Biochemist: The target is a DUF4313 domain-containing protein from the Terrabacteria group.

Target sequence: MKESIGNFKGDNLYLTVASYQNNKRIYVGVDTEEESYADLTINLTDLMIPDEDYIFVNGDMTRDLRNFLEEKGIISESIETYQYNMGKYDMVQVDFDLLKQYDPDGFKDFKETKSKDMEI

Starting antibody Fv, heavy chain (HC) and light chain (LC): VH: EVQLVQSGAEVKKPGESLKISCKGSGYDITYLPIGWVRQMPGKGLEWMGFINAFSSRINYAPSFQGQVTISADKSISTAYLQWSSLKASDTAMYYCAREVFKKFVRTSDSWGQGTLVTVSS VL: DIQMTQSPSSLSASVGDRVTITCRASQSINNKLAWYQQKPGKAPKLLIYAASYLYSGVPSRFSGSGSGTDFTLTISSLQPEDFATYYCQQSYDEPWTFGQGTKVEIK

Co-folded model of the target and the binder:
């Protein structure tokens, strides 16, 4: 069973870590005990990332939930803001140690997928 | 491995212009912030500013604002530092460095070999 | 601008000595501090990031500590190859200022 990242507005929240299929970038979602709550990441495939622990914040992420994740140390403050198509997206860094803590199985699968993608 | 290769040493006279370069080896550095650092003879390190060519964001340290121009050419993966009119006080070693985040903290994890600029009459 | 003050400005030590270099920020910078080593004629090299994390390939005799305003770089057993100048740098607020440097000379 996964550890909760804490209570947000009456719900215990949990992280889901996975990989985007097309470019193997990290996916991070935020869930309640019963259902999906929000996607933290968005896969802007045309934009480069400096390293595997950089992500673009989903535009649907509310300021309150984002503040909560920052207070927990799960994500950094904004590193850079990018104009992409008709929207603006923040790039932040995610703490891989905390992702491993809150979804050890999902993080393990992500790292194994990255290792396989790097091998020939 | 990331390598930053800088243009060669320059000997110039006051009032001349100069543009020095920093090119990434093994990847396109215009997608990463590239910082510039000055080291005057016998002195310490001074951060001058950076460019993220992809986002078009350029920031200068206040003491360098208006004194130099930082730019990039995406088509050849190259960042530049440029003077329109050199002064003798511009004599220094100039480094470029890759700016990345590690544990949420910005750091310069890869550095060019440096470009020595000598300005004398 | 955030001022970074290193102490001492220089020191001489023998191989095997424990060496301590301090860096003080003019305001809190949390853990947003890096340490660099620069040998004569060479580019700086990253040693420590985020105040206390050892950069890949850096010998374990190097360590960093501190948070807020007071930071320390420690070399637990000085080696001949550690003759260099050491710089701290804050990245809390632009411009990312360096300390003035600490020159370590081997006796």
């Amino acid at each position: 069973m996964k550890e909760s990242i804490g209570n947000f507005k009456g719900d215990n929240l949990y992280l889901t870590v996975a990989s985007y299929q097309n470019n193997k970038r990290i996916y991070v979602g935020v869930d309640t005990e019963e259902e999906s709550y929000a996607d933290l990441t968005i896969n802007l495939t045309d934009l480069m990332i400096p390293d595997e622990d950089y992500i673009f914040v989903n535009g649907d992420m509310t300021r309150d939930l984002r503040n909560f994740l920052e207070e927990k140390g799960i994500i950094s403050e904004s590193i850079e803001t990018y104009q992409y198509n008709m929207g603006k997206y923040d790039m932040v860094q995610v703490d891989f140690d905390l992702l491993k803590q809150y979804d050890p199985d999902g993080f393990k699968d992500f790292k194994e997928t990255k290792s396989k993608d790097m091998e020939i | 491995e990331v390598q930053l290769v800088q243009s060669g040493a320059e000997v110039k006279k006051p009032g001349e212009s100069l543009k020095i370069s920093c090119k990434g080896s093994g990847y396109d550095i215009t997608y990463l912030p590239i910082g510039w650092v000055r080291q005057m003879p016998g002195k310490g390190l001074e951060w001058m500013g950076f460019i993220n060519a992809f986002s078009s964001r350029i920031n200068y340290a206040p003491s360098f604002q208006g004194q130099v121009t930082i730019s990039a050419d995406k088509s050849i993966s190259t960042a530049y530092l440029q003077w329109s009119s050199l002064k003798a006080s511009d004599t220094a070693m100039y480094y470029c460095a890759r700016e990345v985040f590690k544990k949420f903290v910005r750091t310069s994890d890869s550095w060019g070999q440096g470009t020595l600029v000598t300005v004398s009459s | 601008d955030i001022q970074m003050t290193q102490s001492p400005s220089s020191l001489s030590a023998s191989v095997g000595d424990r060496v301590t270099i301090t860096c003080r920020a003019s305001q809190s910078i949390n853990n947003k501090l890096a340490w660099y080593q620069q040998k004569p004629g060479k580019a700086p090299k990253l040693l420590i990031y985020a105040a206390s994390y050892l950069y890949s390939g850096v010998p374990s005799r190097f360590s960093g500590s501190g948070s807020g305003t007071d930071f320390t770089l420690t070399i637990s057993s000085l080696q001949p190859e550690d003759f260099a100048t050491y710089y701290c740098q804050q990245s809390y607020d632009e411009p990312w200022t360096f300390g003035q440097g600490t020159k370590v000379e081997i006796k």

Every structure and outcome here is computed, not measured in an assay.

Numbering sequentially along each chain, the first round puts valine in place of HC Tyr31, which rests against target Met48. Would you expect that to destabilise the complex?

Structural biologist: No, predicted stability stays about the same. Valine also reaches Met48, so this contact seems not to need a ring. The starting design remains the reference, the one to beat.

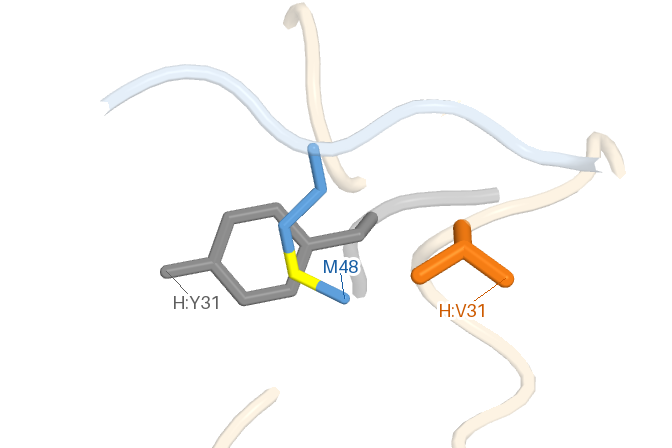
Valine in place of HC Tyr31 beside target Met48, with the old side chain gray, the new one orange and target residues blue. Throughout, dashed lines are the polar contacts of just the one model drawn; some don't hold up in repeat predictions, and the text doesn't count them.

Biochemist: Next come aspartate in place of HC Asn52, threonine in place of HC Phe101 and threonine in place of LC Lys32. Asn52 grazes target Glu80 and Tyr82. Phe101 lies against target Tyr54 and Ile79, with backbone hydrogen bonds to Tyr54 and Gln93. Lys32 forms a salt bridge with target Glu77. Would this hurt the binder's grip?

Structural biologist: Yes, predicted binding is far weaker, with no reliable placement on the target. Charge repulsion near Glu80, the missing ring or the lost salt bridge could each contribute.

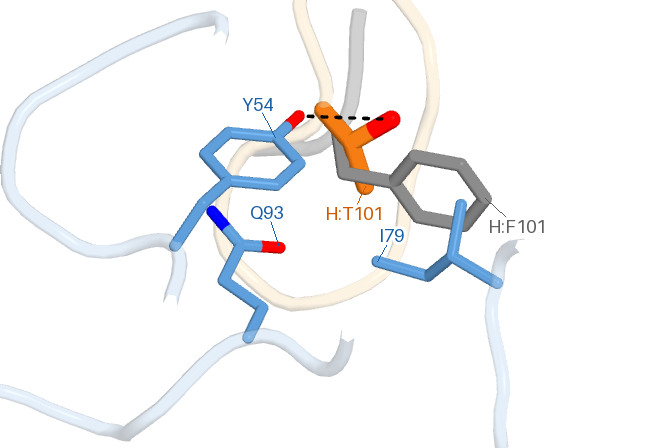
Threonine in place of HC Phe101, with target Tyr54, Ile79 and Gln93.

Biochemist: Is histidine in place of both HC Phe101 and HC Lys102, which only brushes target Gln93, an upgrade over the reference?

Structural biologist: No, it's a large predicted downgrade, and the binding geometry is uncertain. A smaller, more polar ring may suit target Ile79 poorly, though the Lys102 substitution could matter too.

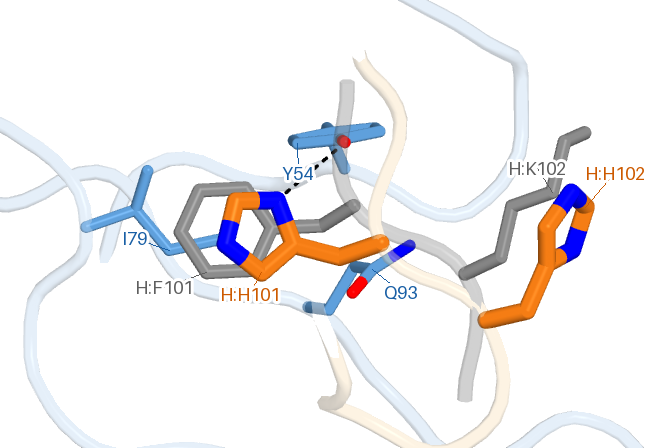
Histidines in place of HC Phe101 and Lys102, with target Tyr54, Ile79 and Gln93.

Biochemist: Now take tyrosine in place of HC Phe54, tryptophan in place of HC Phe101 and leucine in place of HC Arg106. Phe54 contacts target Leu47 and Tyr82, while Arg106 skims target Ile79. Would you expect a less stable complex?

Structural biologist: Yes, it is likely much less stable, and no convincing arrangement emerges. Tryptophan might crowd the space at 101, but no substitution is isolated.

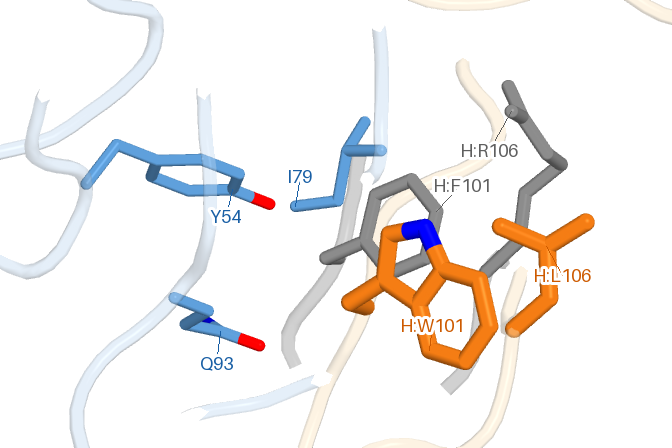
Tryptophan in place of HC Phe101 and leucine in place of HC Arg106, with target Tyr54, Ile79 and Gln93.

Biochemist: What about phenylalanine in place of HC Asn52, at the fringe of target Glu80 and Tyr82, with glutamine in place of HC Phe54, against target Leu47 and Tyr82? Would the grip suffer?

Structural biologist: No, it is predicted to improve, and this becomes the reference. Phe52 packs against target Glu80 and Met91. Gln54 nestles against target Met48 and Tyr82, hydrogen bonding to Tyr82 and the Met48 backbone. HC Tyr31 also gains target Pro50, and HC Phe104 gains target Ile74. Plausibly the ring fills spare room while the amide finds polar partners that phenylalanine cannot use, but the credit belongs to the pair.

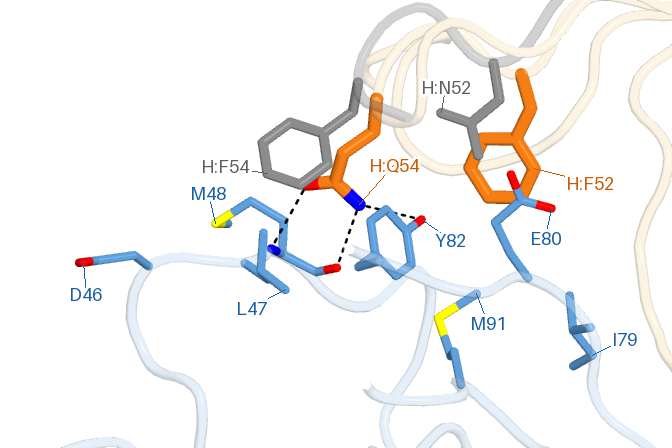
Phenylalanine in place of HC Asn52 and glutamine in place of HC Phe54, with target residues including Met48, Glu80, Tyr82 and Met91.

Biochemist: Is tyrosine in place of HC Phe101, the ring against target Tyr54 and Ile79, an upgrade?

Structural biologist: No, it's a predicted sideways move, so the reference stands. Tyrosine keeps the backbone hydrogen bonds and the Ile79 contact, but no longer packs against Tyr54. The hydroxyl appears tolerated without adding anything.

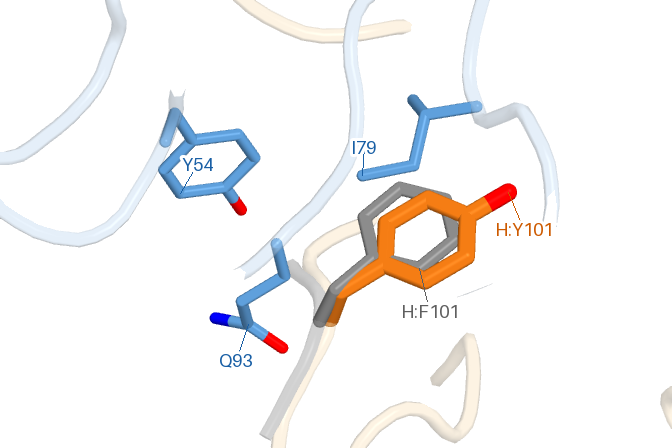
Tyrosine in place of HC Phe101, with target Tyr54, Ile79 and Gln93.

Biochemist: Consider valine in place of HC Gln54, which bonds to target Met48 and Tyr82, and asparagine in place of HC Lys103, which forms a salt bridge with target Asp97. Would you expect them to destabilise the complex?

Structural biologist: Yes, probably severely, and the antibody has no dependable position. Valine's side chain cannot hydrogen bond and asparagine has no charge, so either loss might be responsible.

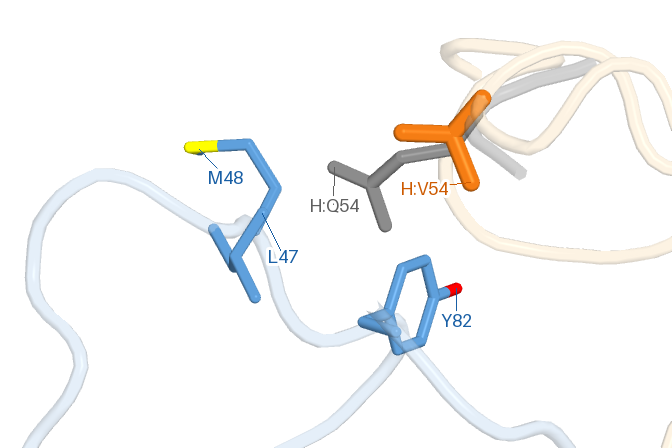
Valine in place of HC Gln54, laid onto the earlier design's pose, with target Leu47, Met48 and Tyr82.

Biochemist: The next round has tyrosine in place of HC Arg57, threonine in place of HC Phe101 and asparagine in place of HC Phe104. Arg57 forms a salt bridge with target Glu80, and Phe101 covers target Tyr54 and Ile79. Phe104 sits among target Gly73 to Ser76 and Gln93 to Asp95, with a backbone hydrogen bond to Gln93. Would that hurt binding?

Structural biologist: Yes, modelled binding weakens greatly, leaving the contacts unclear. Removing both CDR-H3 rings and a charge pair probably takes away too much.

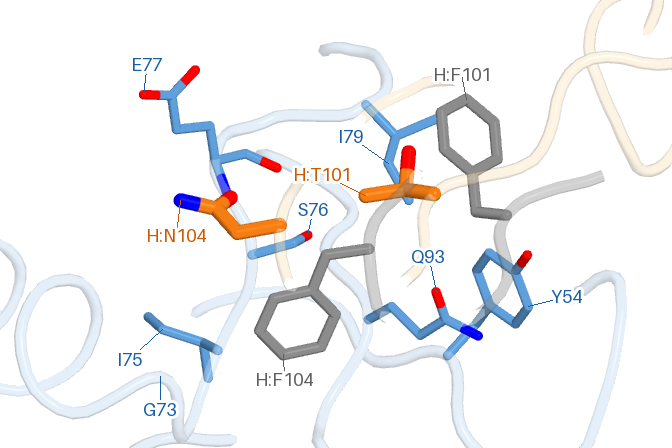
Threonine in place of HC Phe101 and asparagine in place of HC Phe104, with target residues including Tyr54, Ile75, Ile79 and Gln93.

Biochemist: Is arginine in place of HC Lys103, the partner of target Asp97, an upgrade?

Structural biologist: No, the prediction is about level, and we keep lysine. Arginine makes the same salt bridge, suggesting that either positive side chain serves.

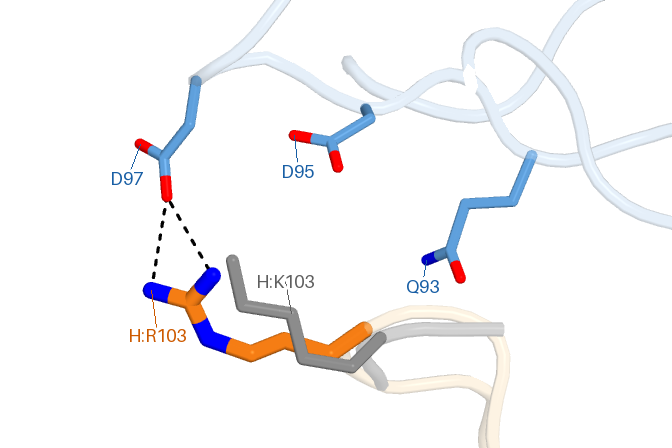
Arginine in place of HC Lys103, with target Gln93, Asp95 and Asp97.

Biochemist: Suppose we have alanine in place of HC Tyr31, glycine in place of HC Ser55 and leucine in place of HC Lys103. Tyr31 touches target Met48 and Pro50. Ser55 contacts target Tyr82 and hydrogen bonds to Glu80, while Lys103 pairs with target Asp97. Would you expect destabilisation?

Structural biologist: Yes, the complex is likely far less stable, with no trustworthy docked structure. Less packing surface, a missing hydroxyl and a missing charge are all plausible causes.

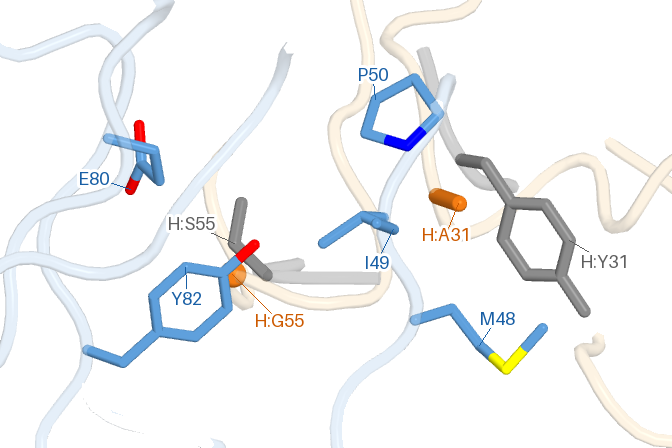
Alanine in place of HC Tyr31 and glycine in place of HC Ser55, with target Met48, Pro50, Glu80 and Tyr82 among those drawn.

Biochemist: Would serine in place of HC Phe104, the ring between target Gly73 to Ser76 and Gln93 to Asp95, hurt the grip?

Structural biologist: Yes, this substitution alone sharply weakens predicted binding, and no clear binding mode remains. Serine could still offer a backbone hydrogen bond, so I infer that the ring's fit in this site is what matters.

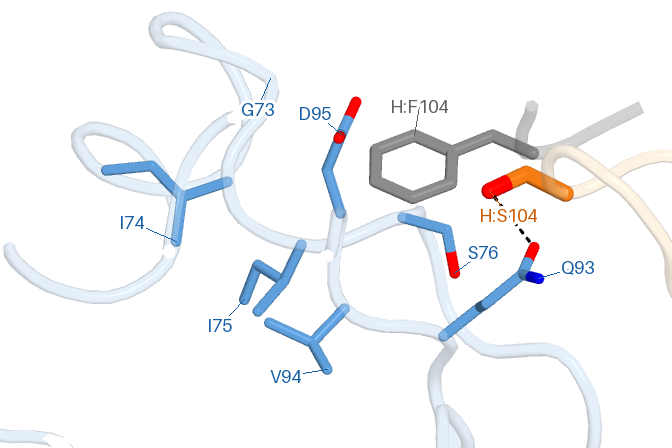
Serine in place of HC Phe104, with target Gly73 to Ser76 and Gln93 to Asp95.

Biochemist: Take lysine in place of HC Phe52, which touches target Glu80 and Met91, together with tyrosine in place of HC Phe104 in that same site. Is it an upgrade?

Structural biologist: No, it's a steep computed downgrade, without a credible bound orientation. Lysine may pack less well, or the site at 104 may not accommodate a hydroxyl. This pair cannot tell us which.

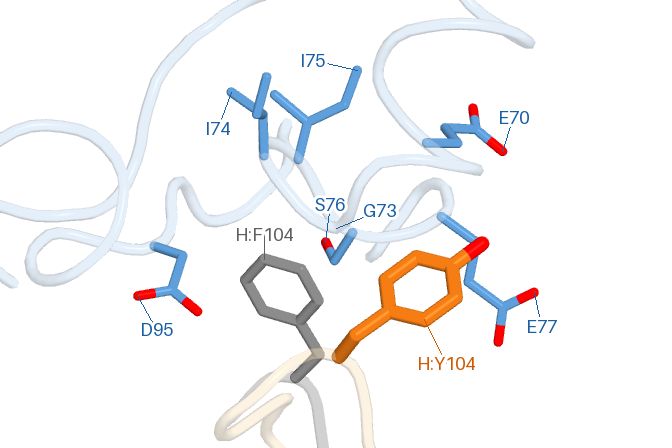
Tyrosine in place of HC Phe104, with target residues including Glu70, Gly73 to Glu77 and Asp95.

Biochemist: Valine in place of HC Tyr31 returns, now on the reference carrying Phe52 and Gln54, where the tyrosine touches target Met48 and Pro50. Would you expect it to destabilise the complex?

Structural biologist: No, the complex is likely stabilised, and this is the new reference. Valine contacts target Met48, Ile49 and Pro50, although HC Phe52 loses target Met91. The same substitution was neutral earlier, so the CDR-H2 changes perhaps let a compact side chain settle closer to this hydrophobic loop.

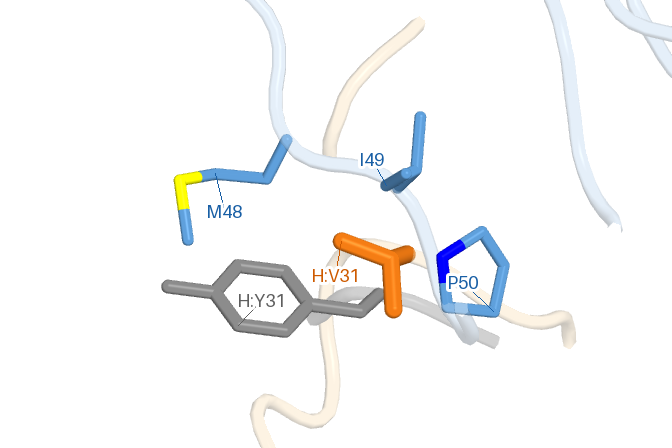
Valine in place of HC Tyr31, with target Met48, Ile49 and Pro50.

Biochemist: Now there is proline in place of HC Val31, tryptophan in place of HC Phe52 and threonine in place of HC Ser55. Val31 touches target Met48 to Pro50, Phe52 touches target Glu80, and Ser55 bonds to Glu80 beside Tyr82. Would the grip suffer?

Structural biologist: No, predicted binding improves, so all three carry forward. Trp52 packs against target Ile79 and Glu80 and hydrogen bonds to Tyr82. Thr55 preserves serine's contacts, and Pro31 keeps Met48 and Pro50 but not Ile49. HC Asp28 and Thr30 now reach Met48, while LC Lys32 loses its salt bridge to target Glu77. The indole's breadth and NH may help, as may proline's rigidity, but their shares are unknown.

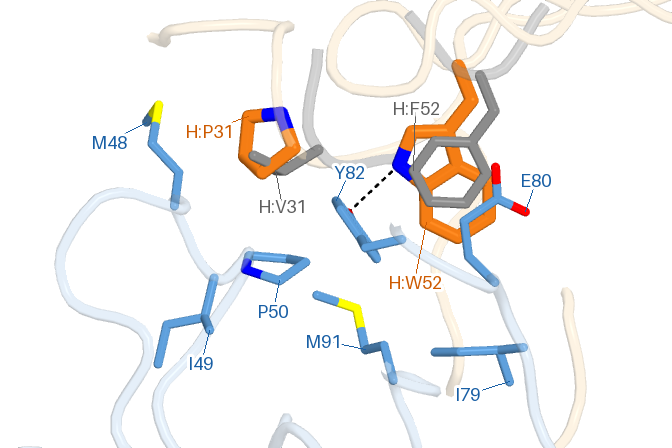
Proline in place of HC Val31 and tryptophan in place of HC Phe52, with target residues including Met48, Pro50, Ile79, Glu80 and Tyr82.

Biochemist: Which design is best overall?

Structural biologist: That one, carrying HC Pro31, Trp52, Gln54 and Thr55. Its interface is confidently modelled, and its predicted binding is far better than the starting design's.

Its sequence is: VH: EVQLVQSGAEVKKPGESLKISCKGSGYDITPLPIGWVRQMPGKGLEWMGFIWAQTSRINYAPSFQGQVTISADKSISTAYLQWSSLKASDTAMYYCAREVFKKFVRTSDSWGQGTLVTVSS VL: DIQMTQSPSSLSASVGDRVTITCRASQSINNKLAWYQQKPGKAPKLLIYAASYLYSGVPSRFSGSGSGTDFTLTISSLQPEDFATYYCQQSYDEPWTFGQGTKVEIK

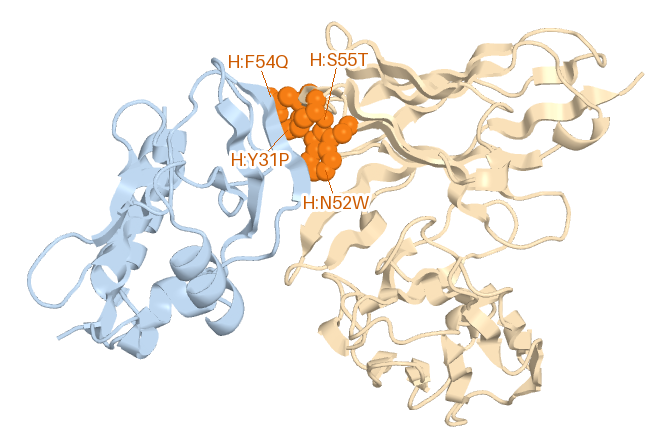
The final complex, with the target pale blue, the binder pale orange and side chains that differ from the start as orange spheres.

Biochemist: So what does this target want from a binder?

Structural biologist: The predictions favor an interface carried by the heavy chain. In CDR-H3, that means phenylalanine at 104 against target Ile75 and Val94, phenylalanine or tyrosine at 101 over target Ile79, and lysine or arginine at 103 facing target Asp97.

Around target Glu80 and Tyr82, they favor a large aromatic at HC 52, glutamine at 54, a small hydroxyl side chain at 55 and the retained Arg57. With Phe52 or Trp52 and Gln54 present, a compact nonpolar residue at HC 31 suits target Met48 and Pro50. The LC salt bridge appears dispensable in the best design.

The clearest thing to avoid is a small polar residue at HC 104. The predictions also disfavor other replacements at 101, charge at 52, and loss of the charges at 57 and 103 or the hydrogen bonding at 54 and 55, though those warnings rest only on combined substitutions.